Researcher: An arginine on a strand of our target, the quinol monooxygenase YgiN from the Rhizobium/Agrobacterium group, meets both a tyrosine and an aspartate of the starting antibody Fv.

The target is: MSRPYKFIITIELRLETRDEILARAPEVQAATRAEPGCLAYDFFTCTNDPDRLVFVESWKDEAAHAFHMEQDHTKRFIAFHEQFHRSLTFETINAEA

The starting Fv is: VH: QVQLQQSGAELVKPGASVKLSCKASGYIFFYIKIQWVKQRPGQGLEWIGEISSLSGFKNYNQKFKGKATLTVDTSSSTAYMQLSSLTSEDSAVYYCANYHNRHDYWGQGTTLTVSS VL: DVVMTQTPLSLPVSLGDQASISCRSSQSLLNKKGNNYFHWYLQKPGQSPKLLIYKASNRASGVPDRFSGSGSGTDFTLKISRVEAEDLGVYFCSQDAQYPDTFGGGTKLEIK

Predicted complex (target, then binder):
């Protein structure tokens, strides 16, 4: 069995832009979840840090995620929210590499 | 373990340019935003700017516009800073870093000496 | 730019003493959501800076509980309850509430 490619993206925000980013979430989530190989694409807020967003993603494999990164809806969403980052981290989720 | 490994010390003449490098490695995927900080001997820290490794989006301290140029090469997980038209005022230790809320990572620093 | 003013510039202590370092910003660092984007760093001799306290009062991972941060808005304090030899170095306050990021001038903690 192939193993899913899973990861967490944690964003710390500047300029208090959480709500503007979340307003765009339904559209980008719908488009992303329709992609071949998307298993999960979920956005979360932190109960104790309103300037933090967390994206949890699961893909059939790395190739499915690479395809996602080439899509127009992905590029537009990144171009919008990255201007508001204080930081962004990317962490792979699995006990076995 | 995340590491930021910077290029070695540089001795250059006034008027030259230099390109400093900062290579990221570790289990956590390449940190997406890299800050650059200047420290002259016996002085405080100055933020030069930052660059996003995802798109190359940059933000500069106005003081360093025209002096510093930030770039990133995602294929090698390396960030670069080019300093142009060097003067003695540019002699300093330069750090690359990712310094934010819960965790920080700093390179070891690169010493730049501008001397005639 | 937000100006960060640290006092004192040099703080001689005996081991075991309490130490207190102040930092004042020229503008409030408290955002509308209640976060103070103010931080403390320690730079030991020959080393890079290392985070001690983030968002005014939160200890970074691995930082002993003898370090505490307090304050909000424009006035911030770092306290060390019992100074140890490993605590020596230069302490910097910083802000990333507004571009450009700025740092205080530093406080050198040293043995008298």

How should I read the comparisons?

Modeller: Every structure, gain, loss and tie here is computed rather than measured. H: and L: mark the antibody's heavy and light chains, each numbered sequentially, and residues without a prefix, such as that arginine, Arg86, are the target's. Each round modifies the incumbent, the best design so far, and is compared with it.

Researcher: What comes of leucine in place of H:Ser55, aspartate in place of L:Asn35 and leucine in place of L:Tyr99?

Modeller: Predicted binding is about the same, so the starting design stays. In CDR-H2, H:Leu55 trades a hydrogen bond to Glu82 for packing against Ile78 and Ala79. L:Asp35 loses the asparagine's bonds to Asp49 and Asp51, plausibly through charge repulsion, and L:Leu99 only grazes Arg14. The new packing may offset these losses.

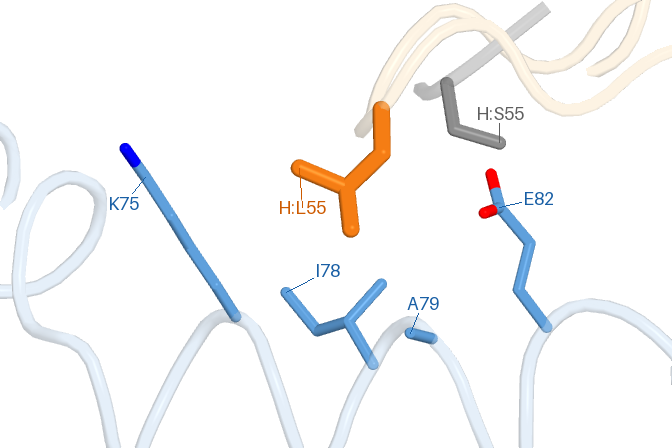
Leucine in place of H:Ser55 near Ile78, Ala79 and Glu82, with the old side chain gray, the new one orange and target residues blue. The close-ups each come from a single predicted structure, whose polar contacts are dashed; the text goes by what most predictions agree on, which may be fewer bonds.

Researcher: And glutamine in place of L:Asp96, with tryptophan in place of L:Tyr99?

Modeller: This pair leaves predicted binding essentially level and is not kept. Both sit in CDR-L3. Glutamine gives up the salt bridge to Arg86 but hydrogen-bonds and packs there, while tryptophan lies against Arg14 as tyrosine does.

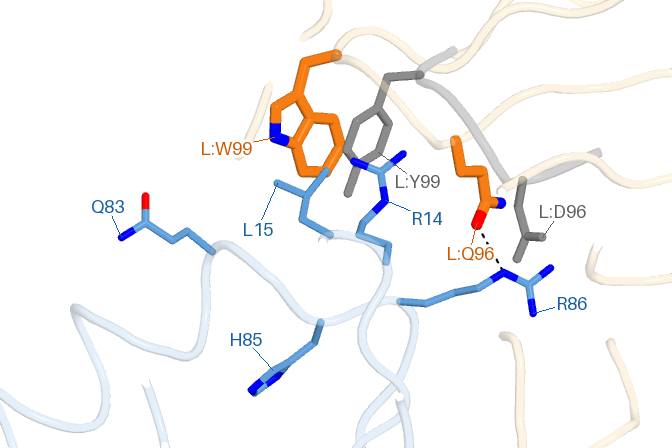
Glutamine in place of L:Asp96 and tryptophan in place of L:Tyr99, with Arg14 and Arg86.

Researcher: What about threonine in place of H:Ser52, serine in place of H:Phe57 and proline in place of L:Tyr99?

Modeller: They are predicted to weaken binding. The changes remove rings that rest on Glu82, Gln83 and Arg14, but the resulting complex is too uncertain for its contacts to explain the loss.

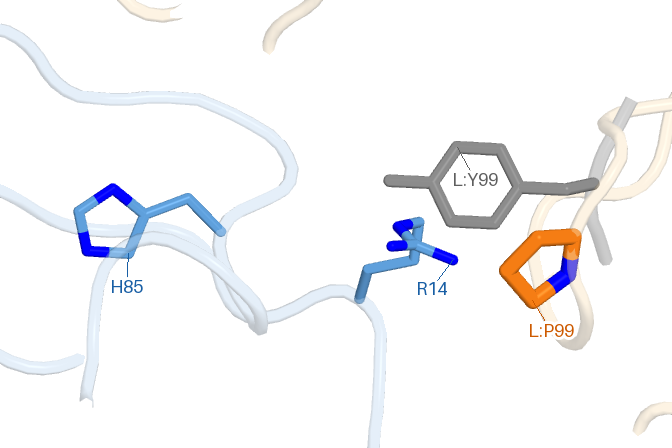
Proline in place of L:Tyr99, with Arg14 and His85.

Researcher: Take histidine in place of H:Ile28, asparagine in place of H:Phe30 and isoleucine in place of H:Asn101.

Modeller: That combination is predicted to strengthen binding and becomes the incumbent. In CDR-H1, H:His28 settles against Phe90, where isoleucine has no lasting contact; position 30 has none before or after. In CDR-H3, H:Ile101 drops a hydrogen bond to Glu12 but packs against both Glu12 and Arg52. Broader packing may be the benefit, though no change is isolated.

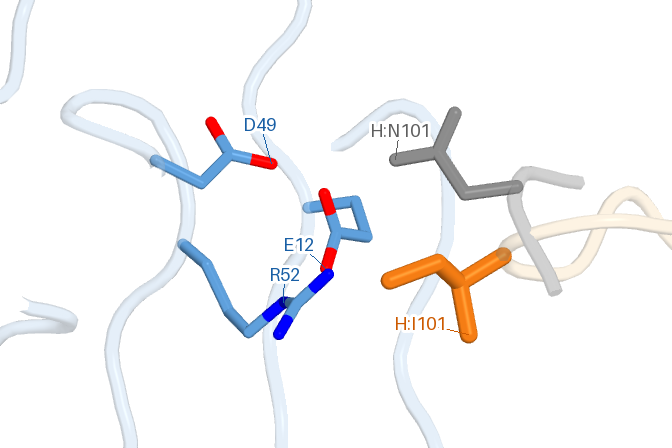
Isoleucine in place of H:Asn101, with Glu12, Asp49 and Arg52.

Researcher: How about histidine in place of H:Ser52, phenylalanine in place of H:Leu54 and glutamine in place of H:His100?

Modeller: These are predicted to strengthen binding further, and all are carried forward. H:His52 packs against Glu82 and His85, replacing the serine's hydrogen bond to Glu82 in the incumbent. H:Phe54 spans Met69 and Ile78, whereas leucine touches Ile78 and Glu82, so a nonpolar side chain gains a better-matched partner. H:Gln100 only brushes the strand around Thr89, where histidine packs. The new rings seem the likelier contributors.

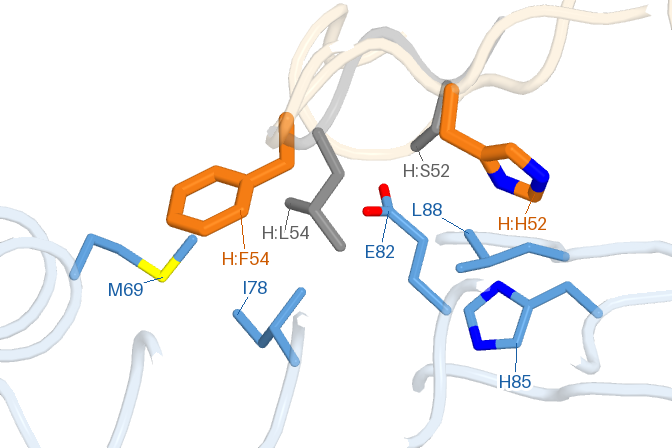
Phenylalanine in place of H:Leu54 and histidine in place of H:Ser52, with Met69, Ile78, Glu82 and His85.

Researcher: What follows from valine in place of H:Tyr31 and glutamine in place of L:Asp96?

Modeller: The pair is predicted to weaken binding. In the incumbent, H:Tyr31 nestles among Ile9, His65, Leu88 and Phe90 and hydrogen-bonds to His65; valine reaches only Leu88. L:Gln96 keeps hydrogen bonds but loses the aspartate's salt bridges, which now involve both Arg14 and Arg86. Since that glutamine appears in an earlier tie, I suspect the missing tyrosine more.

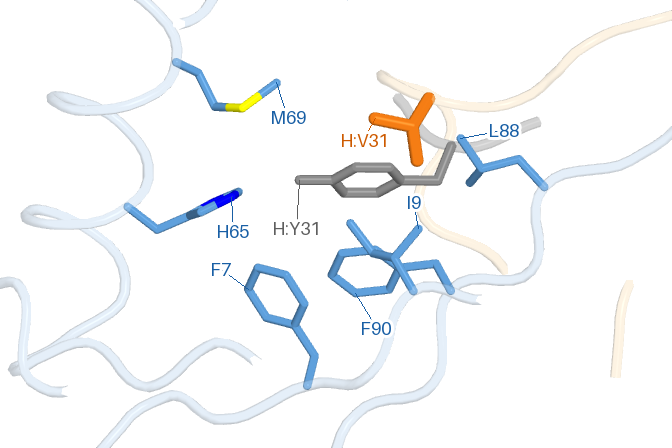
Valine in place of H:Tyr31, with Ile9, His65, Leu88 and Phe90.

Researcher: And isoleucine in place of H:Ser55, alongside glutamate in place of L:Asp96?

Modeller: Together they are expected to weaken binding. Isoleucine adds packing along the helix and bonds to Glu82 through its backbone, but lacks the serine's hydroxyl. Glutamate forms a salt bridge with Arg14 only. Its extra length may fit less well between the arginines, although the contacts give no clear answer.

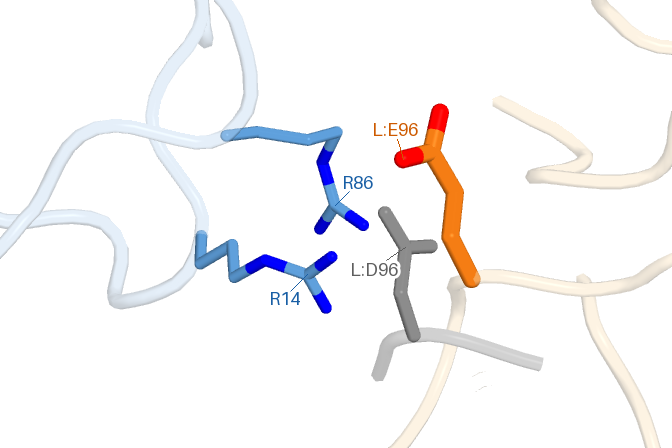
Glutamate in place of L:Asp96, with Arg14 and Arg86.

Researcher: Consider arginine in place of H:Tyr31, phenylalanine in place of H:Ser55 and methionine in place of L:Tyr37.

Modeller: This set is predicted to weaken binding sharply. H:Arg31 touches only Met69, its charge probably ill suited to the tyrosine's largely nonpolar niche. H:Phe55 exchanges the Glu82 bond for packing on Lys75, Ile78 and Ala79. In CDR-L1, L:Tyr37 bonds to Glu12 and Asp51 and lies against Arg86; methionine, with no hydroxyl to donate, merely skims Leu13 and Arg14.

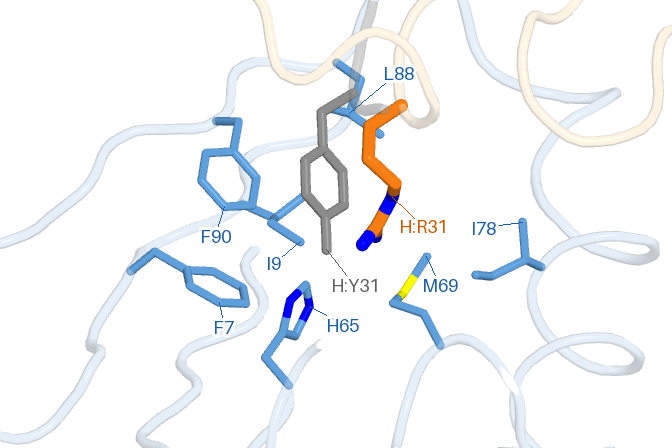
Arginine in place of H:Tyr31, with Ile9, His65, Met69 and Phe90.

Researcher: What happens with isoleucine in place of L:Tyr37, glycine in place of L:Asp96 and glutamate in place of L:Asp101?

Modeller: The predicted effect is to weaken binding. Isoleucine loses the tyrosine's hydrogen bonds, glycine retains just a backbone bond to Arg14, and glutamate packs against Arg14 without the aspartate's salt bridge. H:Asp104 and L:His39 pick up Arg86, apparently without making up the difference.

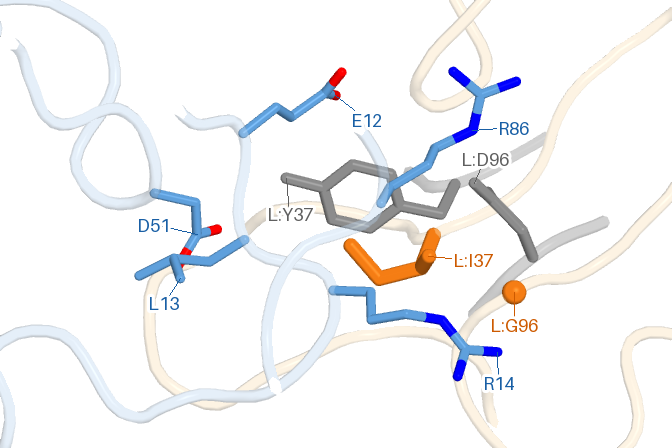
Isoleucine in place of L:Tyr37 and glycine in place of L:Asp96, with Glu12, Arg14, Asp51 and Arg86.

Researcher: And threonine in place of H:Tyr27, with leucine in place of H:Tyr31?

Modeller: They are predicted to weaken binding. H:Tyr27 hydrogen-bonds to the backbone of Leu88 and Phe90 and packs on Thr89 and Phe90, while threonine holds no contact. H:Leu31 touches Phe90 alone. Both replacements appear too short for the tyrosines' jobs.

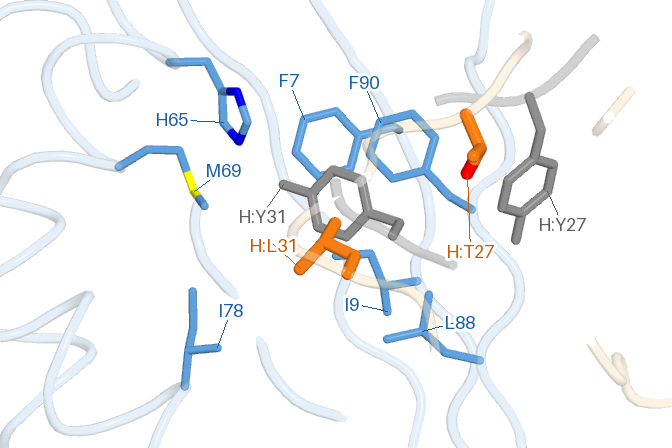
Leucine in place of H:Tyr31 and threonine in place of H:Tyr27, with Ile9, His65, Leu88 and Phe90.

Researcher: What of histidine in place of H:Ser55, alanine in place of L:Tyr37 and glutamine in place of L:Asp96?

Modeller: In the predictions, these weaken binding. Histidine preserves a bond to Glu82 and adds helix packing, but alanine abandons all the tyrosine's contacts and glutamine again forfeits the salt bridges. The light-chain losses probably outweigh anything the histidine adds.

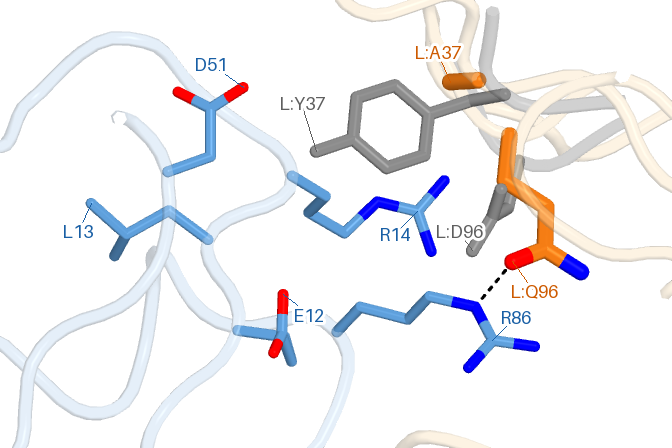
Glutamine in place of L:Asp96 and alanine in place of L:Tyr37, with Glu12, Arg14, Asp51 and Arg86.

Researcher: Suppose we have phenylalanine in place of H:Tyr27, alanine in place of L:Asp96 and phenylalanine in place of L:Tyr99.

Modeller: That too is predicted to weaken binding. H:Phe27 has no stable contact despite its ring, suggesting that the hydroxyl anchors the tyrosine. L:Ala96 scarcely reaches either arginine, and L:Phe99 packs on Arg14 without the hydrogen bond tyrosine makes in the incumbent.

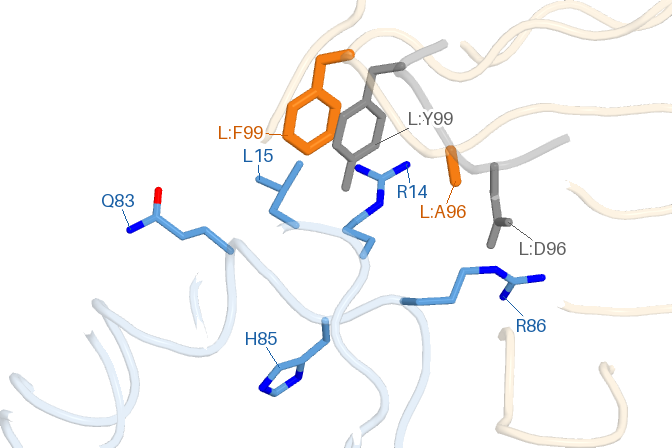
Alanine in place of L:Asp96 and phenylalanine in place of L:Tyr99, with Arg14 and Arg86.

Researcher: How do valine in place of H:Phe54 and tyrosine in place of L:Asp101 fare?

Modeller: They are predicted to weaken binding substantially. Valine still touches Met69 and Ile78, though it offers less surface. Tyrosine hardly meets Arg14, where aspartate forms a salt bridge. That lost charge pair is the clearer difference, but either change could contribute.

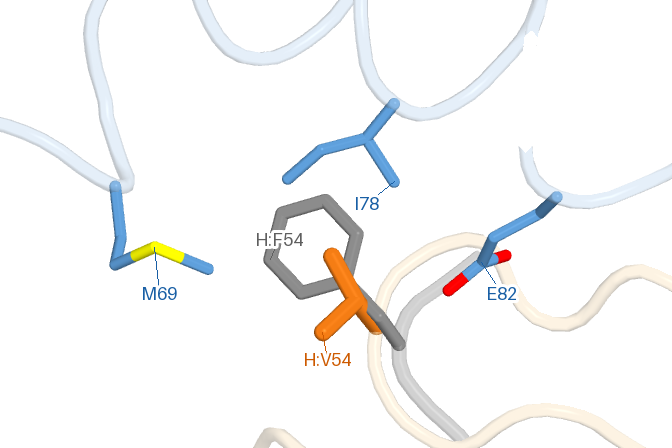
Valine in place of H:Phe54, with Met69, Ile78 and Glu82.

Researcher: And glycine in place of H:Tyr31, arginine in place of L:Tyr99 and leucine in place of L:Asp101?

Modeller: These are expected to weaken binding severely. No reliable arrangement of the complex emerges, so I can only infer causes: glycine removes the ring beside His65, and Arg14 loses an acidic partner while potentially facing another positive charge.

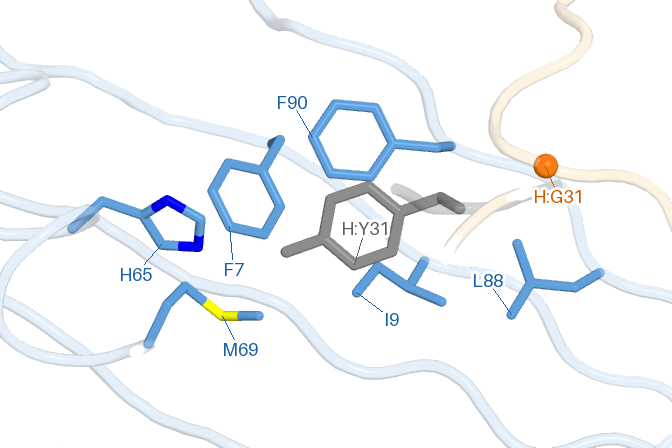
Glycine in place of H:Tyr31, with Ile9, His65, Leu88 and Phe90.

Researcher: What about methionine in place of H:Phe54, phenylalanine in place of L:Asn31 and tyrosine in place of L:Asp96?

Modeller: The combination is predicted to weaken binding. Methionine keeps Met69 but loses Ile78. L:Phe31 packs on Leu15 and Glu16, giving up hydrogen bonds to Glu16 and Asp51. L:Tyr96 lies against both arginines without balancing their charge. Packing seems a poor substitute for polar bonds on this charged patch.

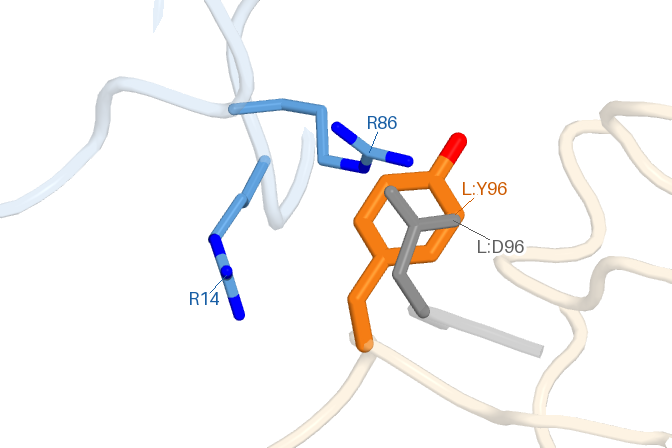
Tyrosine in place of L:Asp96, with Arg14 and Arg86.

Researcher: Take glycine in place of H:Tyr31, glutamate in place of L:Asp96 and asparagine in place of L:Asp101.

Modeller: The set is predicted to weaken binding greatly. Glycine retains only a faint touch on Leu88. Glutamate forms its salt bridge with Arg86 this time, and asparagine offers Arg14 just a hydrogen bond. Arg14 thus loses both aspartate partners as the tyrosine's niche empties, and the costs may add up.

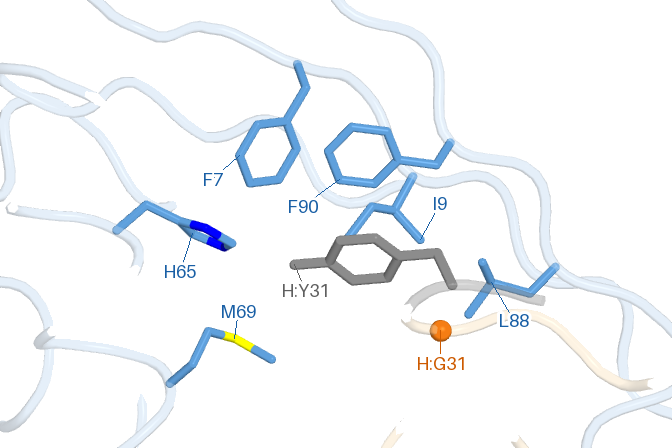
Glycine in place of H:Tyr31, with Ile9, His65, Met69 and Phe90.

Researcher: And tryptophan in place of H:Phe57, with tryptophan in place of L:Tyr99?

Modeller: This pair is predicted to strengthen binding and becomes the incumbent. H:Trp57 rests on Gln83 as phenylalanine does. L:Trp99 loses the hydrogen bond to Arg14 but packs on both Arg14 and Leu15. Larger rings may cover more surface, though neither earns the credit alone, and L:Trp99 also features in the earlier tie alongside L:Gln96.

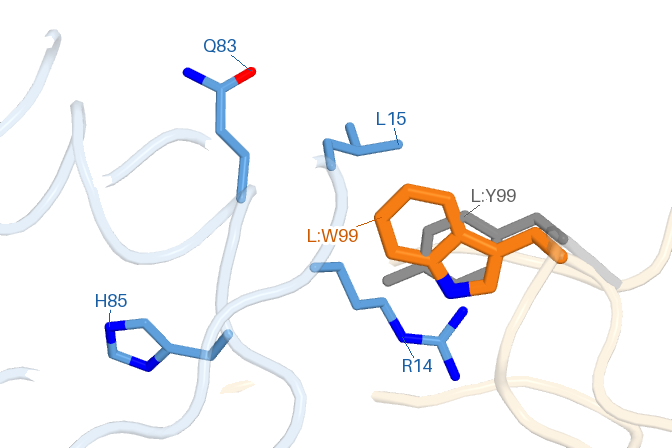
Tryptophan in place of L:Tyr99, with Arg14 and Leu15.

Researcher: Which design is best overall?

Modeller: That incumbent, which is predicted to bind far more strongly than the start, with a confidently modelled interface. It carries H:His28, H:Asn30, H:His52, H:Phe54, H:Trp57, H:Gln100, H:Ile101 and L:Trp99.

Its sequence is: VH: QVQLQQSGAELVKPGASVKLSCKASGYHFNYIKIQWVKQRPGQGLEWIGEIHSFSGWKNYNQKFKGKATLTVDTSSSTAYMQLSSLTSEDSAVYYCANYQIRHDYWGQGTTLTVSS VL: DVVMTQTPLSLPVSLGDQASISCRSSQSLLNKKGNNYFHWYLQKPGQSPKLLIYKASNRASGVPDRFSGSGSGTDFTLKISRVEAEDLGVYFCSQDAQWPDTFGGGTKLEIK

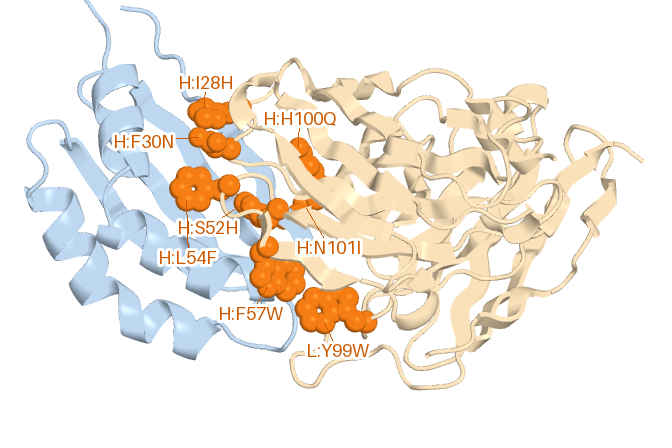
The final complex, with the target pale blue, the binder pale orange and side chains that differ from the start as orange spheres.

Researcher: So what does this target want from a binder?

Modeller: The predictions favor rings on the nonpolar side of the site and well-placed polar groups on the charged side, bearing in mind that every round combines changes.

On the nonpolar side, they favor H:Tyr31 against Ile9, His65, Met69 and Phe90, H:Tyr27 bonding to the Phe90 backbone, and H:Phe54 over Met69 and Ile78. Rings at H:28, H:52 and H:57, and isoleucine at H:101, belong to the improved combinations. H:Lys33 holds the backbone of His85 and Arg86, while H:Ser55 bonds to Glu82; no design with a bulkier residue at H:55 comes out ahead.

On the charged side, they favor short acidic side chains, L:Asp96 and L:Asp101, for Arg86 and Arg14, with a large ring at L:99 beside Arg14 and Leu15. Glu12, Asp49 and Asp51 are met by donors, L:Tyr37, L:Asn31 and L:Asn35, and by the positive L:Lys55.

The predictions argue against replacing the tyrosines at H:27, H:31 and L:37, shrinking H:Phe54, or removing the charge at L:101. Even glutamate for either aspartate appears only in designs predicted to bind more weakly, so reach probably matters as well as charge.